# Mutating a minibinder against Plasmodiidae prefoldin subunit 4

Target, prefoldin subunit 4 (possibly a single domain of the protein): MGDIKQNKYDLGLDMTVDDQKKIGKFTNLHYKEPLYEHKIKMMKENIMNIDSSIDEVSLAFDSNDIMLNIGDCFFKFDLDYIEEHLEDRKSEELANLNEMELEYKTKLNEKQKLKTELYAKFGNRIDLN

Starting binder, 69 residues: SSEEMQKLLSKLLSPPPPDEAAEILREIIKRYEEAIASGEYSEEERKKLEEAKEVLEEVLEAVEANMKQ

The site combined a helical stretch of the target, roughly Q20 to L35, with loop residues near both ends of its chain, including Y9, L11, M15, I126 and L128. The binder's first helix lay against those loops and target I23, the loop after it passed target H30 and Y31, and its third helix ran from target K21 to L35. All structures and changes in binding were computed, and none was measured. Every mutation was made in the binder, and each mutant was compared with the current lead, initially the starting design.

## Q6V

The short version for Q6V: likely no change in binding. Binder Q6, in the first helix, had rested against target M15, whereas the shorter valine only grazed target L13 and M15. Binder P15 gained contact with target Y31, but binder K11 lost target Y9, and binder L13 lost both target F122 and a backbone hydrogen bond to target D127. The extra hydrophobicity brought no evident benefit, and the starting design remained the lead.

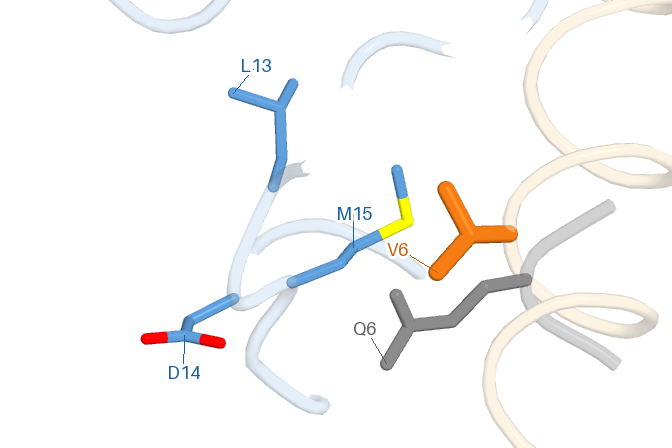
Q6V beside target L13, D14 and M15, with the old side chain in gray, the new one in orange and target residues in blue. Only one of the repeated predictions is pictured each time, with dashes for its possible hydrogen bonds; the description keeps to bonds found in a majority of the models.

## L12I

Modeled next was L12I, which appeared to impair binding severely. Binder L12, also in the first helix, had sat against target I23 and T27. With isoleucine, the binder could not be placed reliably on the target, so there were no new contacts to interpret. Isoleucine is as large as leucine but branches closer to the backbone, which may have suited this helical position poorly. The mutation was dropped.

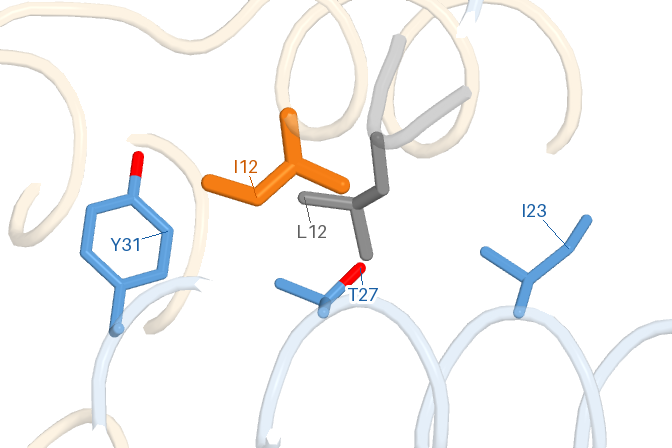
L12I with target I23, T27 and Y31.

## Y32P/N66L

The Y32P/N66L mutant was expected to bind about as tightly as the current lead. Proline in the second helix gave up the hydrogen bond from binder Y32 to target Q20. Near the end of the third helix, leucine exchanged N66's hydrogen bond to the target Y31 backbone for nonpolar contact with target Y31 and P34, while still meeting L35. Binder L12 also lost target I23, and binder E51 lost its salt bridge to target K21. Gains and losses may have canceled, and the pair was not kept.

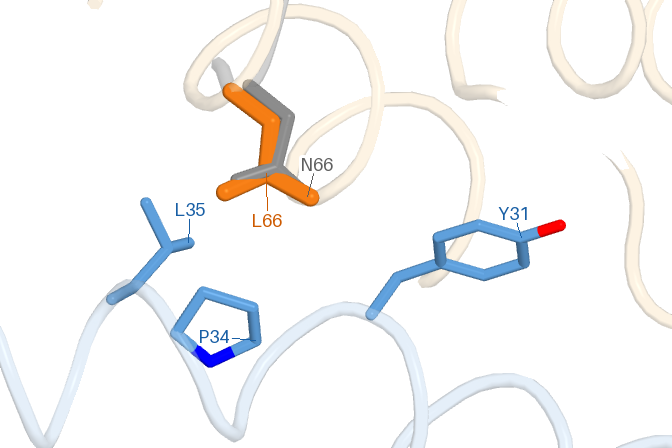
N66L with target Y31, P34 and L35.

## K7E/P16K

For K7E/P16K, the prediction in brief was much worse binding. Binder K7 had only brushed target N7 and Y9, while the backbone of loop residue P16 had hydrogen-bonded to target Y31. The mutant had no dependable binding arrangement. Proline restricts backbone motion, so replacing it may have loosened the loop, although this pair alone could not separate that effect from the charge reversal. Both mutations were discarded.

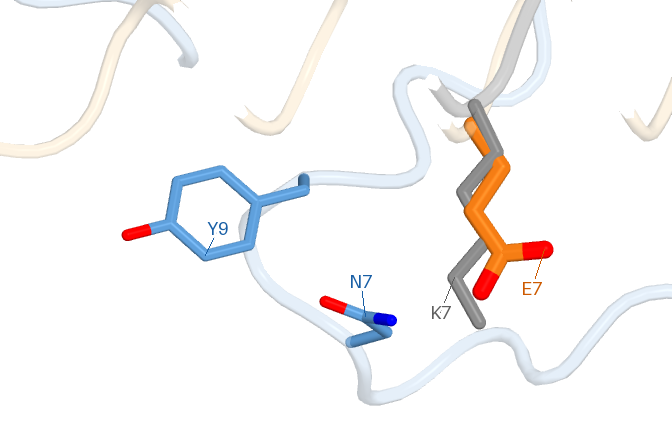
K7E near target N7 and Y9, with the mutant laid onto the earlier design's pose.

## K7R/S10M

In the model, K7R/S10M appeared to enhance binding. Arginine lay against target Y9, which the lysine had scarcely reached. Binder S10 had touched target Y9 and L11 and hydrogen-bonded to the Y9 backbone; methionine gave up that bond and extended to target L11, M15, F122 and I126. Binder K11 lost target Y9, and binder L12 lost target I23.

A long, flexible nonpolar side chain plausibly suited this hydrophobic cluster, and arginine's flat end can lie well against an aromatic ring. Neither mutation could be credited alone, and the pair became the current lead.

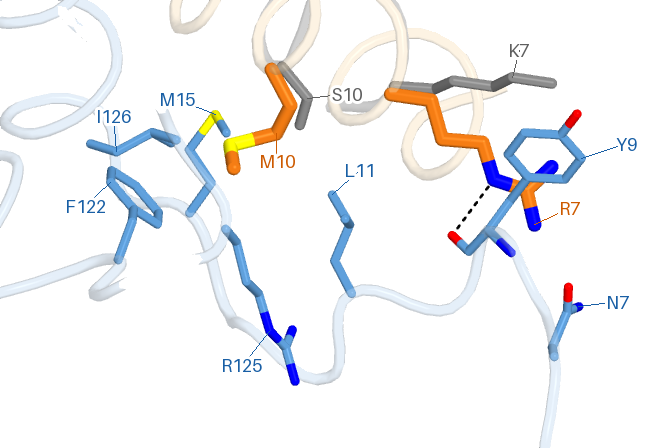
S10M and K7R among target N7, Y9, L11, M15, F122, R125 and I126.

## L12F/N66K

One would have expected the L12F/N66K mutant to bind far more weakly than the current lead. Binder L12 had been in light contact with target F26 and T27, and phenylalanine pressed against T27 and Y31. Binder N66 had skimmed target Y31, P34 and L35, whereas lysine met only P34. These contacts did not explain so large a decline. Together with L12I, the result suggested that position 12 was sensitive to shape, but a charge beside a nonpolar patch could also have contributed. The lead was unchanged.

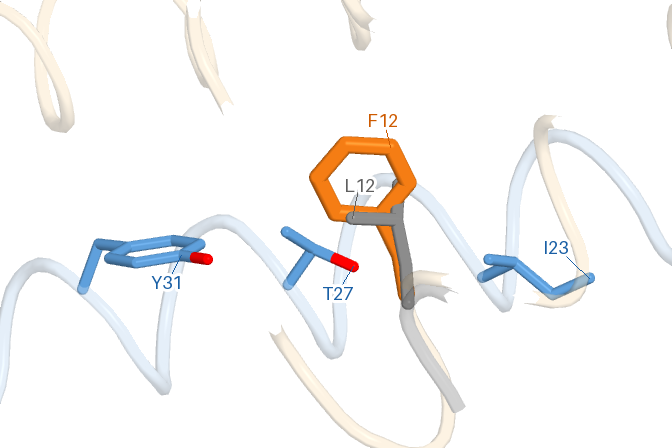
L12F with target I23, T27 and Y31.

## P15L

P15L came down to this: likely better binding. In the binder loop, proline had touched target H30, and leucine kept that contact while also reaching target F26. Along the third helix, binder A52 gained contact with target K21 and binder V59 with target G24. Binder M10 lost target L11, and binder L13 lost its backbone hydrogen bond to target D127. As a lone mutation, P15L accounted for the predicted gain, probably because leucine covered more of the aromatic surface than the compact proline ring. It was carried forward.

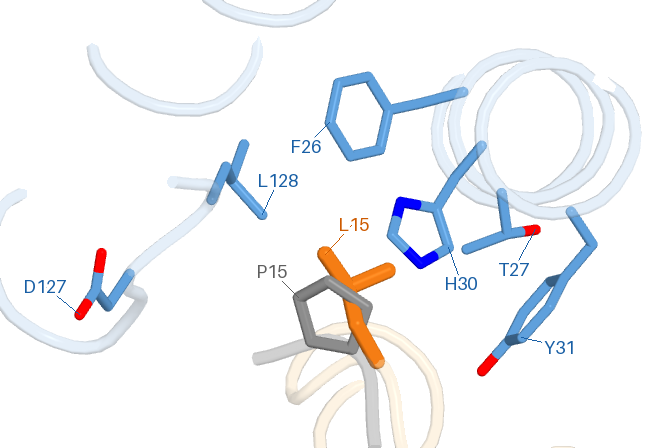
P15L with target F26, T27, H30, Y31, D127 and L128.

## L56F/N66L

The modeled pair L56F/N66L appeared to strengthen binding. In the third helix, binder L56 had lain over target G24, and phenylalanine covered both G24 and Q20. Glycine has no side chain, so it probably left room for a broad ring. Leucine at 66 again replaced the hydrogen bond to the target Y31 backbone with packing against target Y31, P34 and L35. Binder M10 lost target M15.

N66L had earlier been neutral alongside Y32P, but neither mutant isolated it, so the credit stayed with the pair. Both mutations entered the current lead.

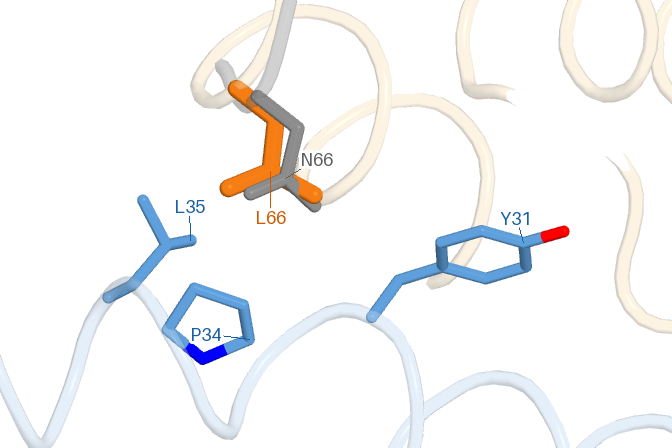
N66L against target Y31, P34 and L35.

## E3F/L15Y

The E3F/L15Y mutant was predicted to bind just as tightly as the current lead. Near the binder's N-terminus, E3 had touched target L11, and phenylalanine met target D10 instead. Tyrosine at 15 reached the same target F26 and H30 as leucine, while binder V59 lost target G24. The larger ring seemed to be accommodated without finding a new partner. Neither mutation was retained.

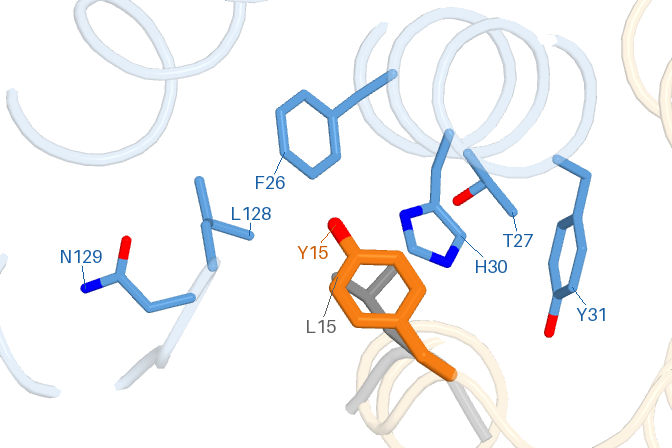
L15Y with target F26, T27, H30, Y31, L128 and N129.

## E40N

The short version for E40N: binding likely stayed the same. This position lay in the loop between the binder's second and third helices, and neither glutamate nor asparagine made lasting contact with the target. Removing a charge so far from the interface seemed to matter little, and E40 stayed.

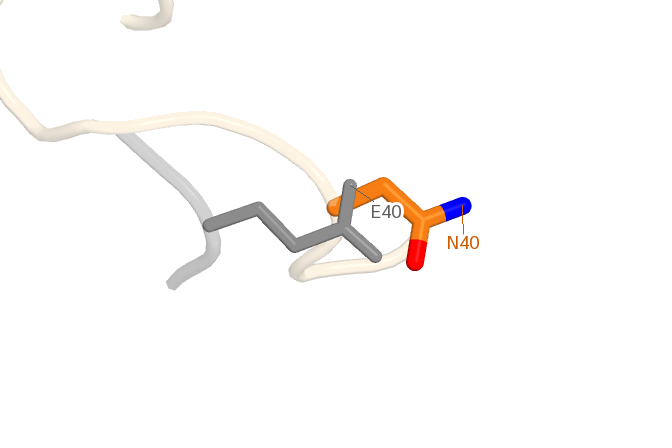
E40N, with no target residue close enough to be drawn.

## V63I

When modeled, V63I appeared to leave binding unaffected. Valine and isoleucine both rested against target Y31 from the third helix, so the added carbon reached nothing new. Binder L66 lost its contact with that tyrosine, and binder E58 lost a hydrogen bond to target N28. Valine was apparently large enough, and it was retained.

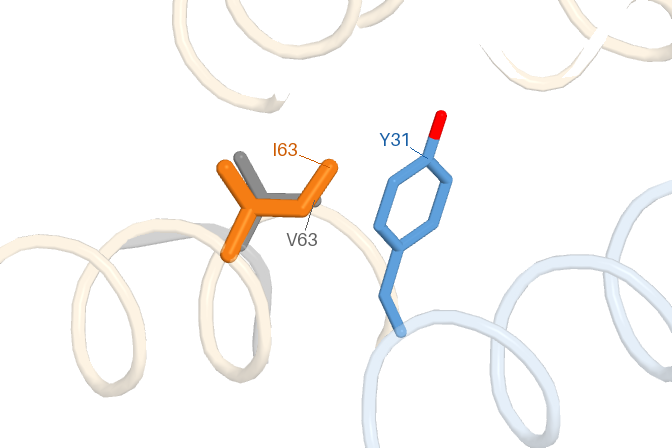
V63I beside target Y31.

## E4R/K11R

Compared with the current lead, E4R/K11R was expected to bind equally well. Binder position 4 made no persistent target contact with either charge. Binder K11 had leaned on target Y9, and arginine did not maintain that contact. Both first-helix positions seemed peripheral, and the pair was set aside.

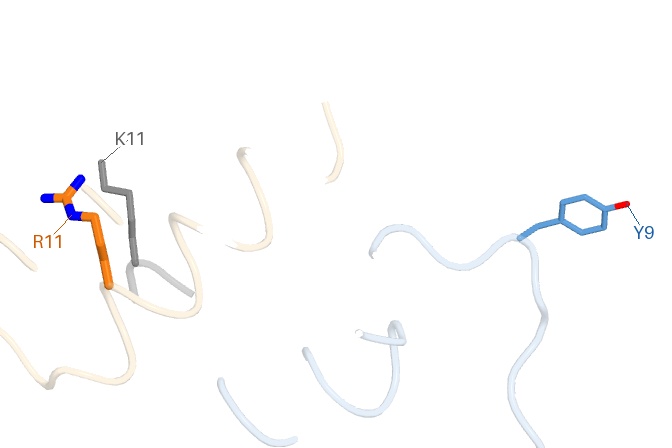
K11R near target Y9.

## K11H

For K11H, the summary was likely no change in binding. The shorter histidine also gave up the lysine's contact with target Y9 and found no replacement. With no second mutation to mask a loss, this suggested that the contact contributed little. The lead kept K11.

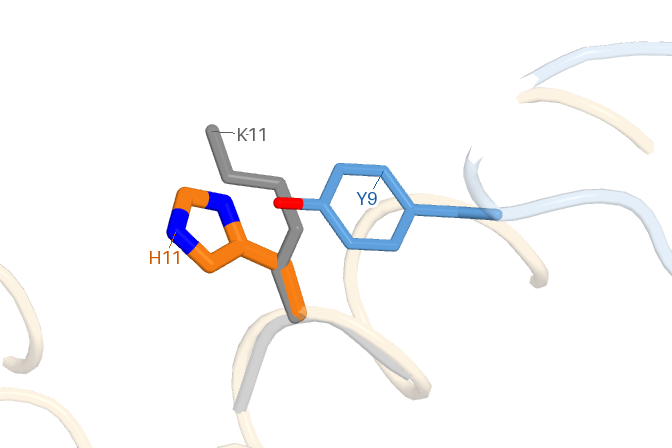
K11H near target Y9.

## E51K

The model of E51K pointed to impaired binding. Binder E51, in the third helix, had formed a salt bridge with target K21. Lysine made no stable target contact, and the binder adopted a different pose. The bridge had already vanished in Y32P/N66L without a net penalty, so repulsion between two positive side chains was a likelier cause than its loss alone. The mutation was rejected.

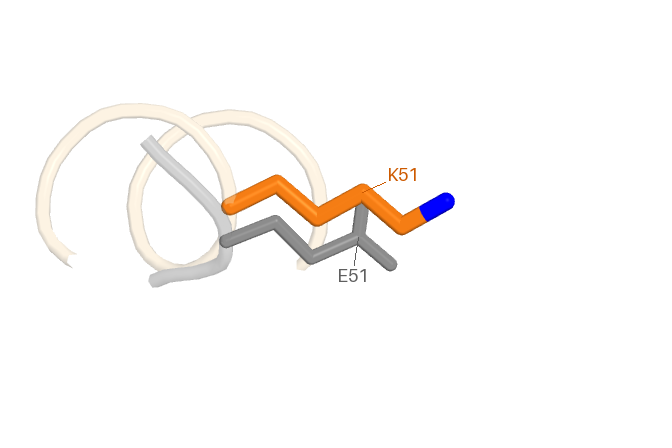
E51K with the old binder laid onto the new pose and no target residue near enough to be drawn.

## E3W/M10Y

One would have expected E3W/M10Y to match the current lead in binding. Tryptophan lost binder E3's contact with target L11 and made no steady new one. Binder M10, which by now lay against target Y9 and L13, gave way to a tyrosine that reached target L11, M15, F122 and I126. This was the cluster methionine had first occupied, suggesting that it could accept either large side chain. The pair offered no predicted advantage and was not adopted.

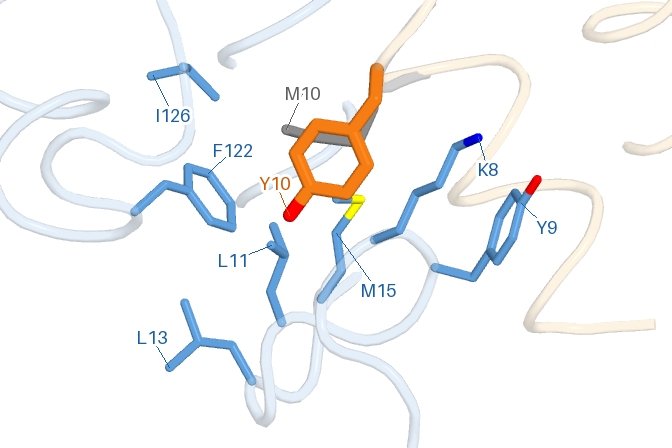
M10Y among target K8, Y9, L11, L13, M15, F122 and I126.

## K11R

K11R alone, in short, likely made no difference to binding. Arginine again failed to hold the lysine's contact with target Y9. The agreement with E4R/K11R and K11H supported a minor role for binder position 11, and the lead stood.

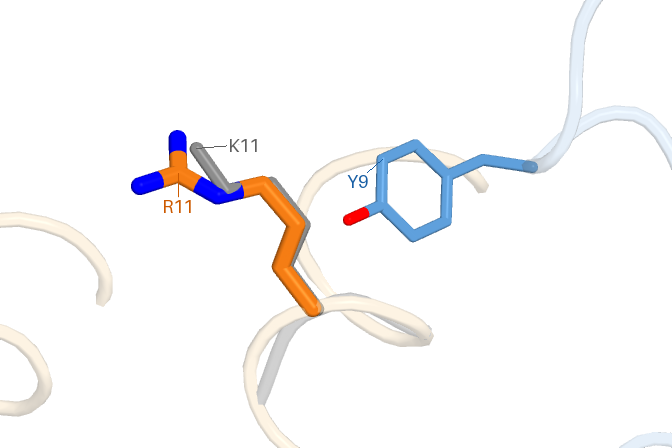
The single mutation K11R beside target Y9.

## R7E/V59A

As modeled, R7E/V59A appeared not to alter binding. Binder R7 was only grazing target Y9 in the current lead, and glutamate had no lasting contact. In the third helix, alanine kept V59's contacts with target T27 and N28 but lost G24, and binder E58 lost its hydrogen bond to target N28. Neither mutation was kept. Tolerance of glutamate at 7 pointed to P16K as the likelier problem in K7E/P16K, although the surrounding sequence had since changed.

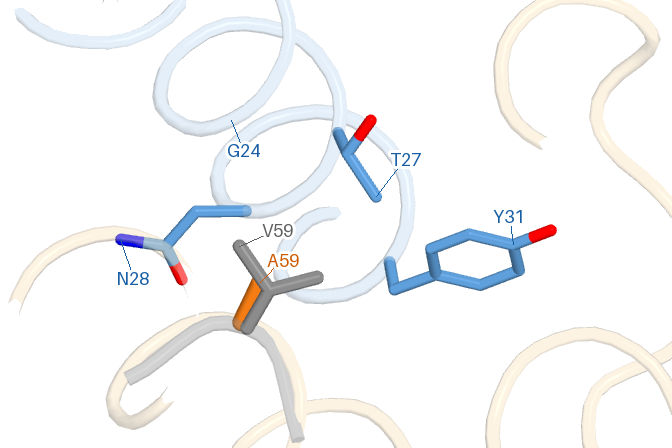
V59A with target G24, T27, N28 and Y31.

## M5A/E51L

The M5A/E51L mutant was predicted to bind as tightly as the current lead. Binder M5 had made glancing contact with target Q20, and alanine instead touched target M1. Leucine at 51 gave up the salt bridge and only brushed target K21. That a neutral residue was tolerated here, unlike lysine, fitted the inference that like charges had caused the E51K decline. The lead was not replaced.

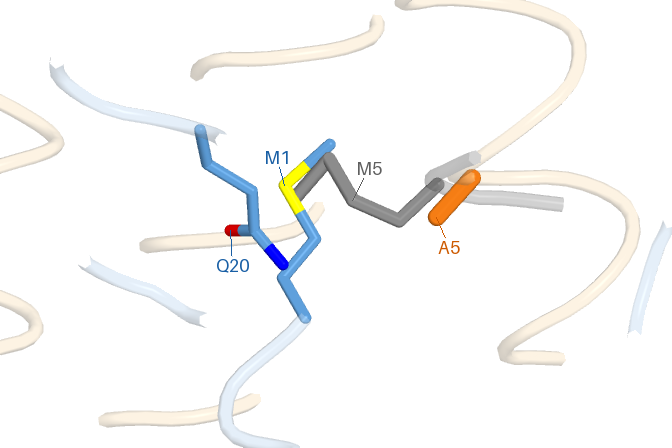
M5A with target M1 and Q20.

## Q6M

The short version for Q6M: likely unchanged binding. In the current lead, binder Q6 hydrogen-bonded to the backbone of target L13 and lay against target M15. Methionine kept M15 and traded the hydrogen bond for contact with target L11. As with valine, a nonpolar side chain brought no net gain, and Q6 stayed.

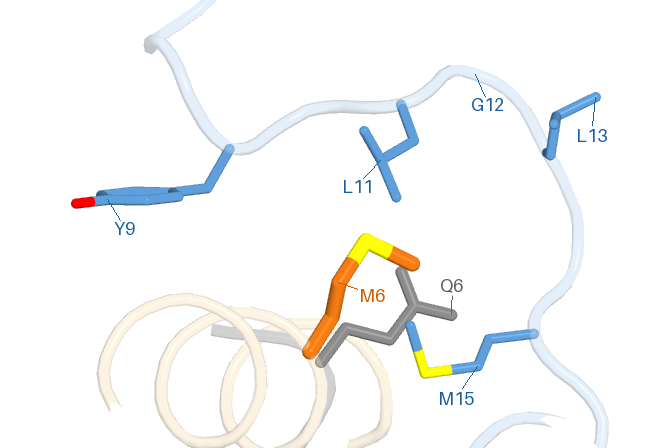
Q6M with target Y9, L11, G12, L13 and M15.

## The resulting design

The best design overall carried K7R/S10M/P15L/L56F/N66L. It was predicted to bind far better than the starting design, and its interface was modeled with confidence.

Final binder: SSEEMQRLLMKLLSLPPPDEAAEILREIIKRYEEAIASGEYSEEERKKLEEAKEVFEEVLEAVEALMKQ

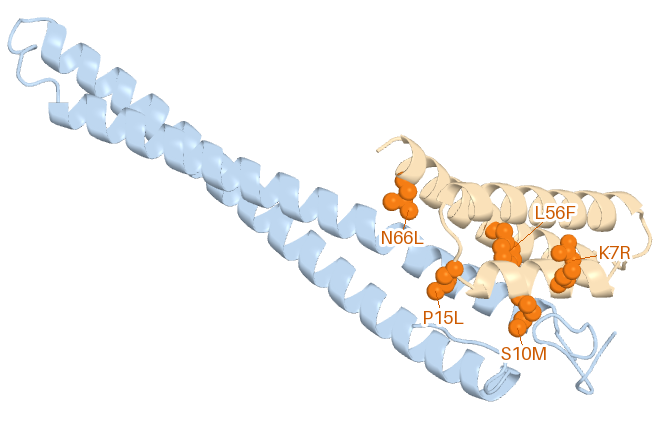
The final complex, with the target in pale blue, the binder in pale orange and side chains that differ from the start as orange spheres.

## What the predictions favored for this target

The predictions favored broader nonpolar coverage along the site. The clearest case was binder position 15, where leucine, or apparently tyrosine, spanned target F26 and H30. Also favored, though only as parts of pairs, were a large hydrophobic residue at 10 among the target's terminal loops, phenylalanine at 56 over target Q20 and G24, and leucine at 66 against target Y31, P34 and L35.

Binder L9 and L13 flanked target I23, while V55, V59, A62 and V63 followed the target helix from G24 to K32. Polar support came from binder Y32 with target Q20, E51 with target K21, and E58 with target N28 and K32. Several of these positions were never varied, so their importance rested on contacts alone.

The predictions argued for keeping leucine at 12, against target T27, and probably proline at 16, whose backbone bonded to target Y31. They argued against a positive charge at 51, opposite target K21, where an acidic or neutral residue was acceptable. The substitutions tried at binder positions 3, 4, 5, 6, 11, 40, 59 and 63 offered no predicted gain.